Target, a TIGR03618 family F420-dependent PPOX class oxidoreductase from Acidimicrobiia: MALDPDVKAFATGGKNFAALTTMLPSGQPSTHLMWVDADDDYVLINTETGRQKFRNIEHDARVTVTVWDETNPYRYVEARGSVQETVTGPEARAHIDACAKRYMEVDDYPNPIETERVILKIAVDRVHKFNV

Starting nanobody, numbered sequentially along its chain: QVQLVESGGGSVQAGGSLRLSCAASGYTLSIYATAWFRQAPGKGDERVAVISSSSGSTNYADSVKGRFTISQDNAKNTVYLQMNSLKPEDTALYYCASKPLDPDVAGYINWGQGTQVTVSS

In silico complex, binder last:
């Protein structure tokens, strides 16, 4: 299923941040800001397998990703869906390097990696748009 | 590889001043926040000052506010801590640490070894 074009545009645009909401085992929503990306089918989030947000999606794959326009925060998209795939290895490394180039303007992700980088491929089934 | 090297520590009389330096290599300051921490004998670590390299925003612990100033020199890739009106309770091992401006990283990931500051009565 092709990703909504506005969600893709926001997720790939400029240096926009996303608010990623996952569910703790208790059922409490937990929200963290993340770098964000997209391909034609998925919203993409790159993190580490050792993070709480990764453990949360292993328990409950439902997520919300809200992305706002960094130049006009009164414009945003909310993508509700679930993590459908997780990808590690060379693809995840290449992707965090590409994110570092976009957000930090460096060729390679410079920070230590304590566990494994992982791409969360998020299938979106409901979208809300504000001033979009 | 990222390295942080502190210098400028030493002994000083109460009321005196010292300037600490934290020289960074292996990265540019513009993509990190840098903090000074101290560890006094028998106490846990205290973050005394932090500077966000991208905005220049600073924050200070209440115990040092008005006396310490954190700053950075991007040309030298160095962060400074100017310590004025020093008190005996400022005696500690001072060390710097950096945190990338990457929202997925919660803590400080690069640490220096520290420089000793001793303030005598």
């Amino acid at each position: 299923m092709a990703l909504d074009p506005d969600v893709k545009a926001f997720a790939t645009g400029g240096k926009n941040f996303a608010a990623l909401t996952t569910m703790l085992p208790s059922g409490q929503p937990s929200t963290h800001l993340m770098w964000v990306d997209a391909d034609d089918d998925y919203v993409l989030i790159n993190t580490e397998t050792g993070r709480q947000k990764f453990r949360n999606i292993e328990h409950d794959a439902r997520v919300t990703v809200t992305v706002w326009d960094e130049t006009n925060p009164y414009r945003y998209v909310e993508a509700r869906g679930s993590v459908q795939e997780t990808v590690t290895g060379p693809e995840a490394r290449a992707h965090i390097d590409a994110c570092a180039k976009r957000y930090m303007e460096v060729d390679d992700y410079p920070n230590p990696i304590e566990t494994e980088r992982v791409i969360l491929k998020i299938a979106v089934d409901r979208v809300h748009k504000f001033n979009v | 590889q990222v390295q942080l090297v502190e210098s400028g520590g030493g002994s000083v009389q109460a009321g005196g001043s010292l300037r600490l330096s934290c020289a960074a290599s292996g990265y540019t300051l513009s993509i990190y926040a840098t903090a000074w921490f101290r560890q006094a004998p028998g106490k846990g670590d205290e973050r005394v000052a932090v500077i966000s390299s991208s905005s220049g925003s600073t924050n200070y612990a209440d115990s040092v506010k008005g006396r310490f100033t954190i700053s950075q020199d991007n040309a030298k890739n160095t962060v400074y801590l100017q310590m004025n009106s020093l008190k005996p309770e400022d005696t500690a091992l001072y060390y710097c640490a950096s945190k990338p401006l990457d929202p997925d990283v919660a803590g400080y990931i690069n640490w220096g070894q520290g420089t000793q500051v001793t303030v005598s009565s």

All structures and outcomes here are computed predictions, unconfirmed by experiment.

## Round 1: L101→I

L101→I in the binder's CDR3 produces far looser predicted binding than the template, meaning the best design so far (here, the starting nanobody). L101 only grazes target W35, yet the variant cannot be placed confidently. Isoleucine's branching near the backbone may disturb the loop; the contacts alone do not explain the drop.

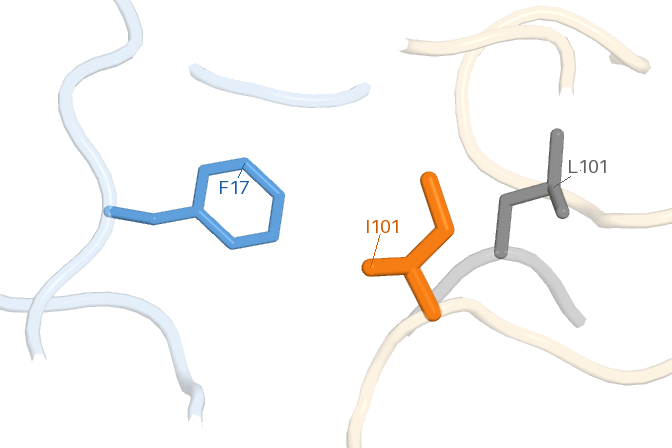
L101→I near target F17, with the old side chain gray, the new one orange and the target blue. Only one of the repeated predictions is pictured each time, with dashes for its possible hydrogen bonds; the text counts only contacts that most of the models share.

## Round 2: D102→E, P103→L

The D102→E, P103→L variant seems, in the prediction, to bind much less strongly than the template. In CDR3, D102 rests on target W35 and hydrogen-bonds to target Y109, while P103 sits against the target's hydrophobic F17, L33, M34 and W35. No reliable pose remains, and either larger side chain could be spoiling a close fit.

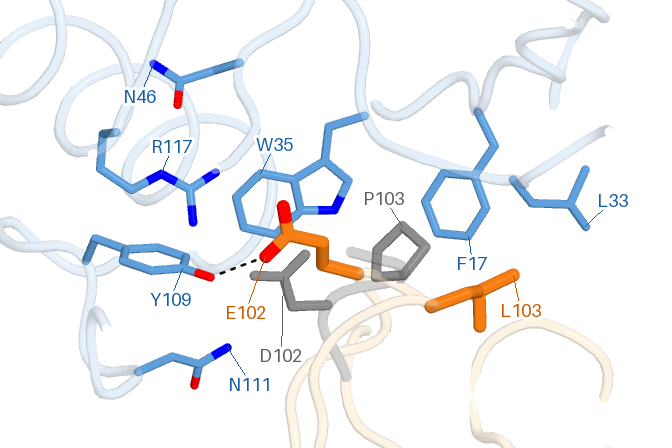
D102→E and P103→L among target F17, L33, W35 and Y109.

## Round 3: P103→N, I109→D

P103→N with I109→D is predicted to make a far worse binder. Both substitutions put polar groups where CDR3 had nonpolar contacts: P103 on the hydrophobic patch, and I109 against target N111 and P112. Burying such groups is probably costly, though the variant's placement is too uncertain to tell.

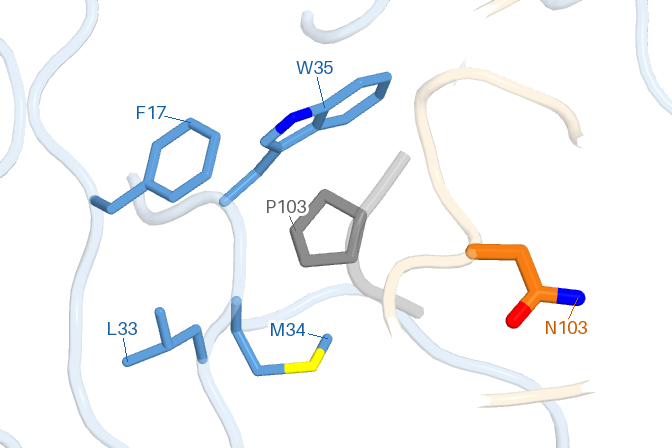
P103→N overlaid on the template's pose, with target F17, L33, M34 and W35.

## Round 4: P100→L, L101→N

The P100→L, L101→N variant's computed affinity is far lower than the template's. Binder P100 lies against target N111 and restricts the CDR3 backbone. With no dependable pose to inspect, losing that ring cannot be separated from losing the neighboring leucine.

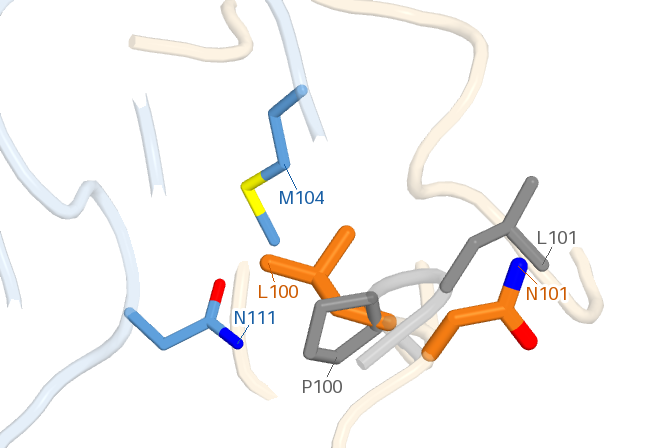
P100→L and L101→N near target M104 and N111.

## Round 5: P103→M, D104→A

With P103→M and D104→A installed, the nanobody is expected to prove a greatly inferior binder. D104 in CDR3 forms salt bridges with target R51, K53 and R117 and a hydrogen bond with target T47. Alanine's side chain offers none of these, and methionine replaces a compact ring with a flexible chain. Either could explain why no clear binding mode emerges.

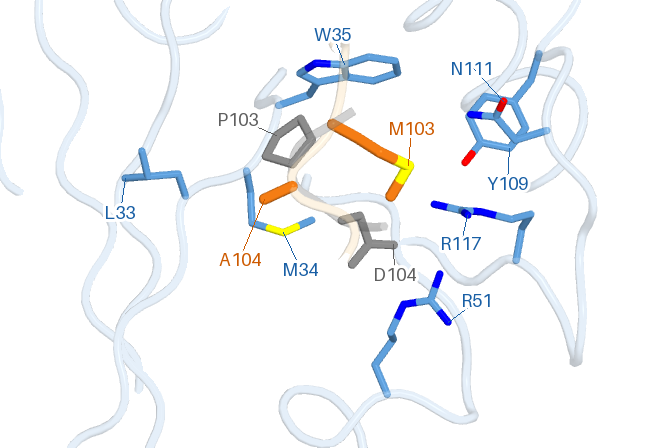
P103→M and D104→A overlaid on the template's pose, with target M34, W35, R51 and R117.

## Round 6: D104→R

The D104→R variant is predicted to bind far less avidly than the template. It puts a positive charge where aspartate paired with target R51, K53 and R117, and it has no convincing pose. Repulsion and added bulk are the likely causes.

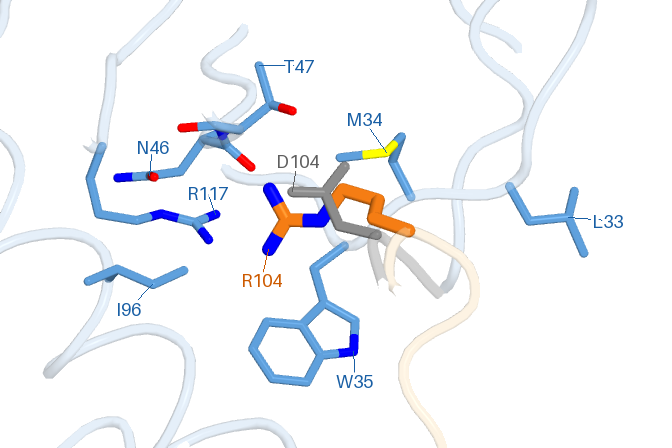
D104→R overlaid on the template's pose, with target M34, T47 and R117.

## Round 7: V105→D

V105→D produces looser modelled binding than the template. This CDR3 valine only brushes target R51, Y109 and N111, and the variant's position is uncertain. A carboxylate here may lose water without finding a good partner, or repel the binder's nearby acids.

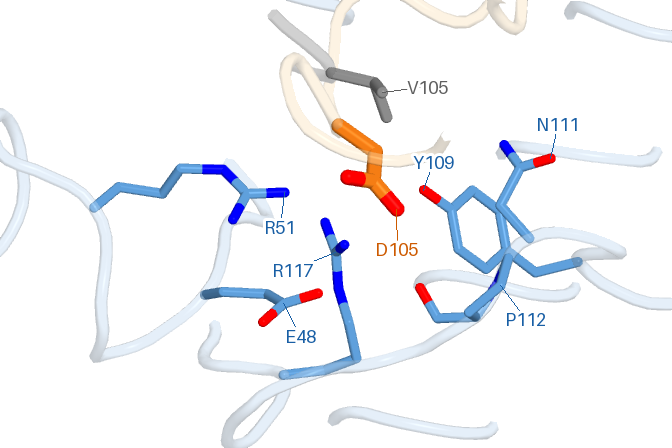
V105→D overlaid on the template's pose, with target E48, R51, Y109 and N111.

## Round 8: D102→F, P103→I

As modelled, the D102→F, P103→I variant seems to bind much less strongly than the template. Phenylalanine cannot keep the aspartate's hydrogen bond to target Y109, and isoleucine is nonpolar but lacks proline's shape. No trustworthy pose results, suggesting that hydrophobicity alone does not satisfy the surface around target W35.

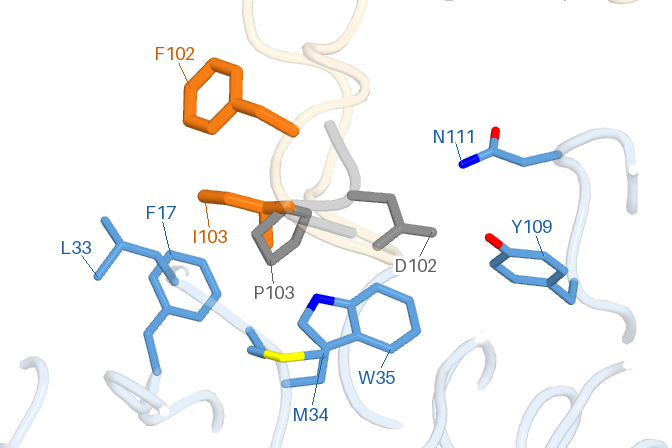
D102→F and P103→I among target F17, L33, W35 and Y109.

## Round 9: V105→P, I109→N

V105→P with I109→N gives a far worse binder in the prediction. Proline may bend CDR3 just after the salt-bridging D104, while asparagine removes a nonpolar surface from target N111 and P112. The complex is too uncertain to say which matters. The starting nanobody is still the template.

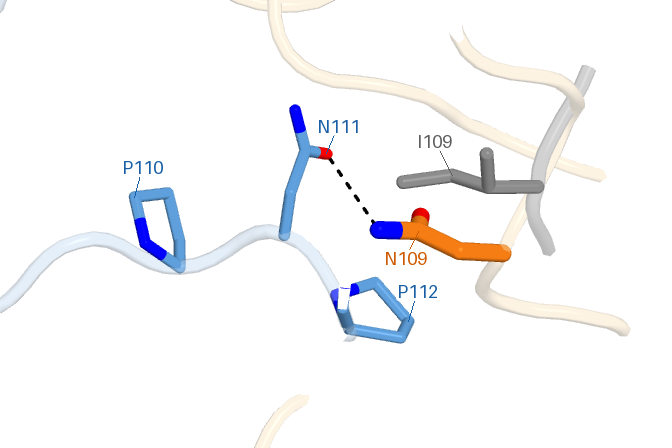
I109→N beside target P110, N111 and P112.

## Round 10: L101→R

The L101→R variant's predicted affinity is higher than the template's. Arginine makes only glancing contact with target W35 and M104, so the gain may come from shifts elsewhere. Binder Y27 now meets target P110 and binder D102 settles against target Y109, while binder I31 leaves target M104 and binder Y32 loses its hydrogen bond to target N111. R101 is carried forward.

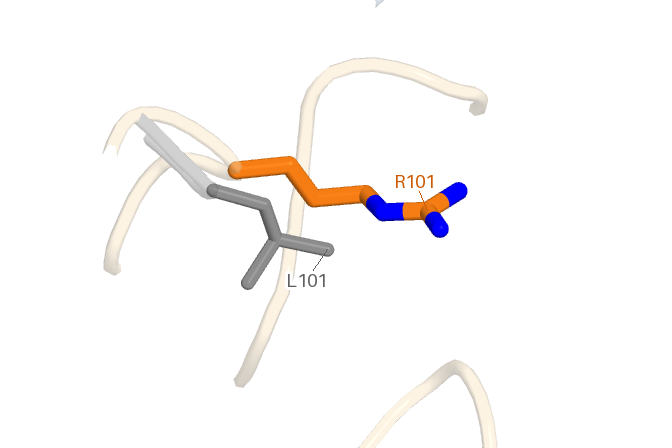
L101→R, with no target residue close enough to draw.

## Round 11: D102→N

With D102→N installed, the nanobody is expected to be a far inferior binder. The template's D102 lies against target W35 and Y109 and hydrogen-bonds to target Y109 and N111. Asparagine is almost the same size yet yields no reliable pose, which suggests that the carboxylate's charge or its paired acceptor oxygens matter.

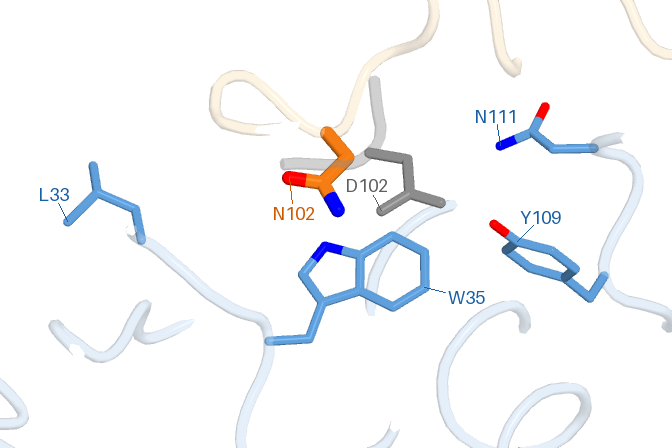
D102→N overlaid on the template's pose, with target W35, Y109 and N111.

## Round 12: L29→V, R101→G

The L29→V, R101→G variant is predicted to bind much less avidly than the template. L29 in CDR1 has no lasting target contact but may support its loop. Glycine removes the arginine gained earlier and may slacken CDR3. Either could account for the poorly defined complex.

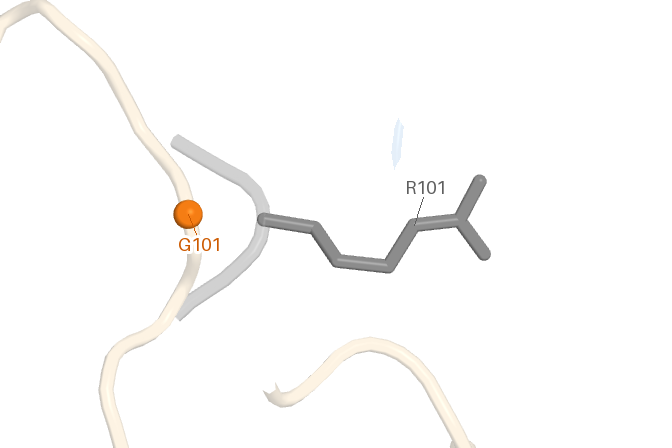
R101→G overlaid on the template's pose, with no target residue close enough to draw.

## Round 13: D104→E, A106→E

D104→E with A106→E produces tighter predicted binding than the template. Binder E104 keeps the salt bridges to target R51, K53 and R117 and the hydrogen bond to target T47. E106, also in CDR3, makes no steady contact, like the alanine before it. Binder S30 newly touches target M104, but the contacts do not reveal which substitution helps. Both join the template.

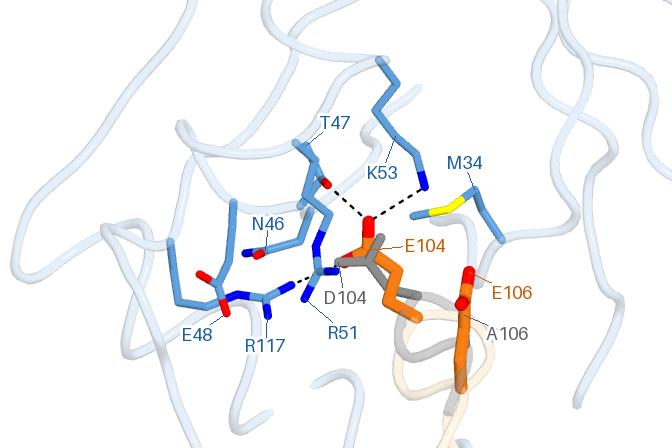
D104→E and A106→E with target T47, R51, K53 and R117.

## Round 14: Y27→T, E104→D

The Y27→T, E104→D variant seems, by computation, to bind less strongly than the template. Y27 in CDR1 leans on target V106 and P110, whereas threonine does not engage them. D104 keeps the salt bridges. Binder P103 gains contact with target L33, but binder S30 leaves target M104 and binder D102 loses its hydrogen bond to target N111. Weaker CDR1 contact is a plausible cause, and neither substitution is kept.

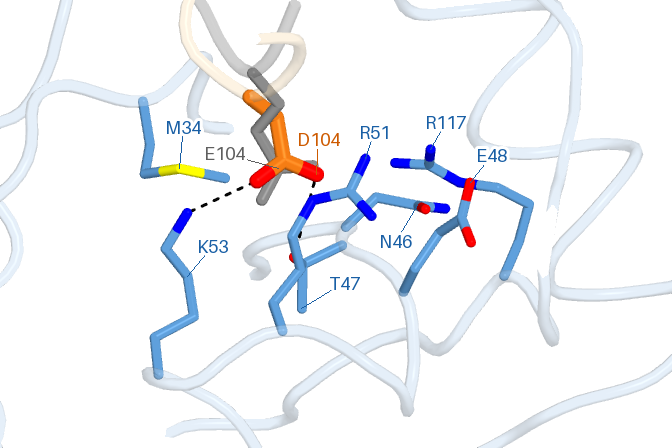
E104→D with target T47, R51, K53 and R117.

## Round 15: Y27→S, P100→T

Y27→S with P100→T is predicted to make a better binder. Serine preserves the contacts with target V106 and P110, so they evidently need no aromatic ring. Threonine stays against target N111 and adds a hydrogen bond that proline lacked. That bond may explain the gain, though neither substitution is tested alone. Both are carried forward.

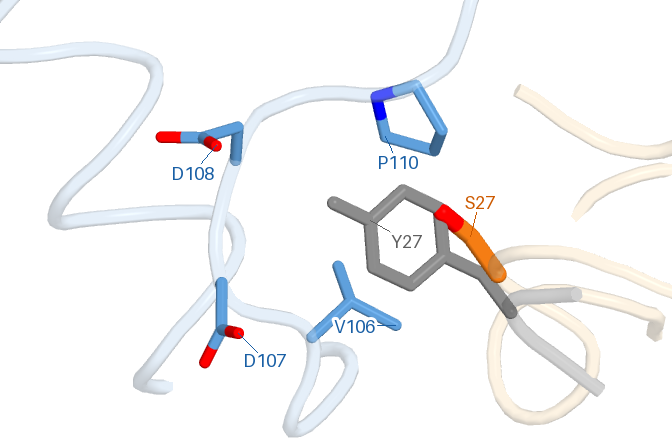
Y27→S beside target V106, D107, D108 and P110.

## Round 16: S30→V

The S30→V variant's modelled affinity is lower than the template's. In CDR1, valine keeps serine's contact with target M104 and also reaches target V106, while binder V105 meets target N111. However, binder S27 loses target V106 and P110, perhaps displaced by the added bulk. S30 stays.

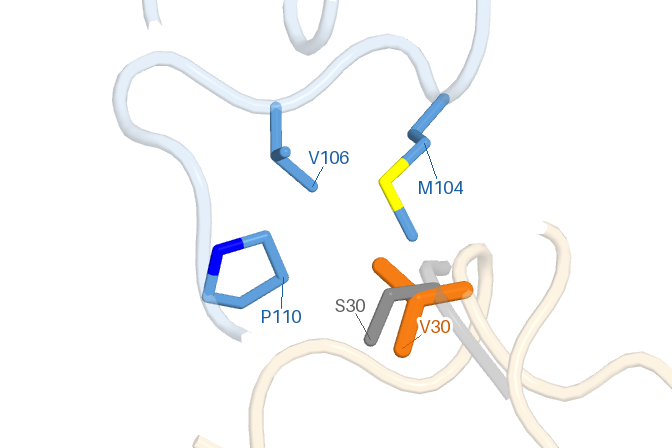
S30→V beside target M104, V106 and P110.

## Round 17: E104→D

With E104→D installed, the nanobody is expected to prove a roughly equivalent binder. The shorter acid keeps its links to target T47, R51 and K53, loses the salt bridge to target R117 and gains a backbone hydrogen bond to target R51. Binder D102 also loses its hydrogen bond to target N111. Charge appears to matter more than length at binder position 104. The template keeps E104.

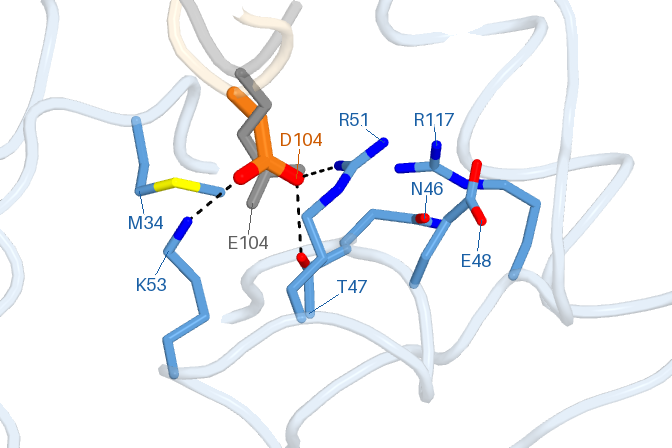
E104→D among target M34, T47, R51, K53 and R117.

## Final design

The best design is the round 15 variant. It carries Y27→S, P100→T, L101→R, D104→E and A106→E, has a confidently modelled interface, and is predicted to bind far better than the starting nanobody.

Final sequence: QVQLVESGGGSVQAGGSLRLSCAASGSTLSIYATAWFRQAPGKGDERVAVISSSSGSTNYADSVKGRFTISQDNAKNTVYLQMNSLKPEDTALYYCASKTRDPEVEGYINWGQGTQVTVSS

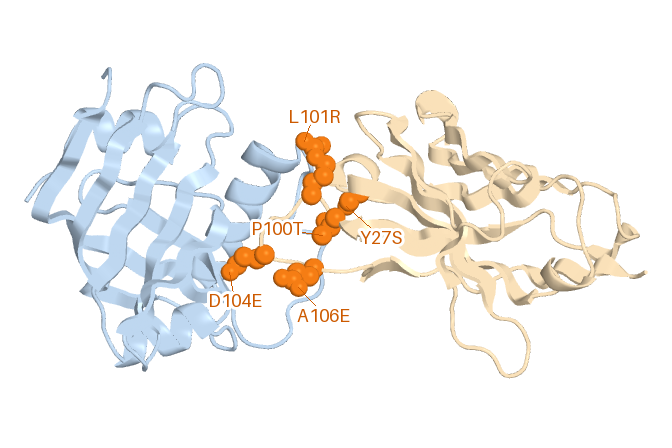
The final complex, with the target pale blue, the binder pale orange and the substituted side chains as orange spheres.

## What this target wants

The predictions favor an interface carried by binder positions 102 to 104 in CDR3. Aspartate at 102 hydrogen-bonds to target Y109 and N111, and proline at 103 fits against target F17, L33, M34 and W35. Either acid at 104 suits the target's basic cluster of R51, K53 and R117.

Around this core, they favor arginine at binder position 101, despite its closeness to the target's positive K15. The best design also has a hydrogen-bonding T100 and a nonpolar I109 against target N111, and small serines at 27 and 30 against target M104, V106 and P110.

They disfavor a positive charge at binder position 104, a neutral amide at 102, isoleucine at 101, aspartate at 105 and valine at 30. Every variant replacing binder P103 or I109 is also predicted to bind far worse, although each carries a second substitution.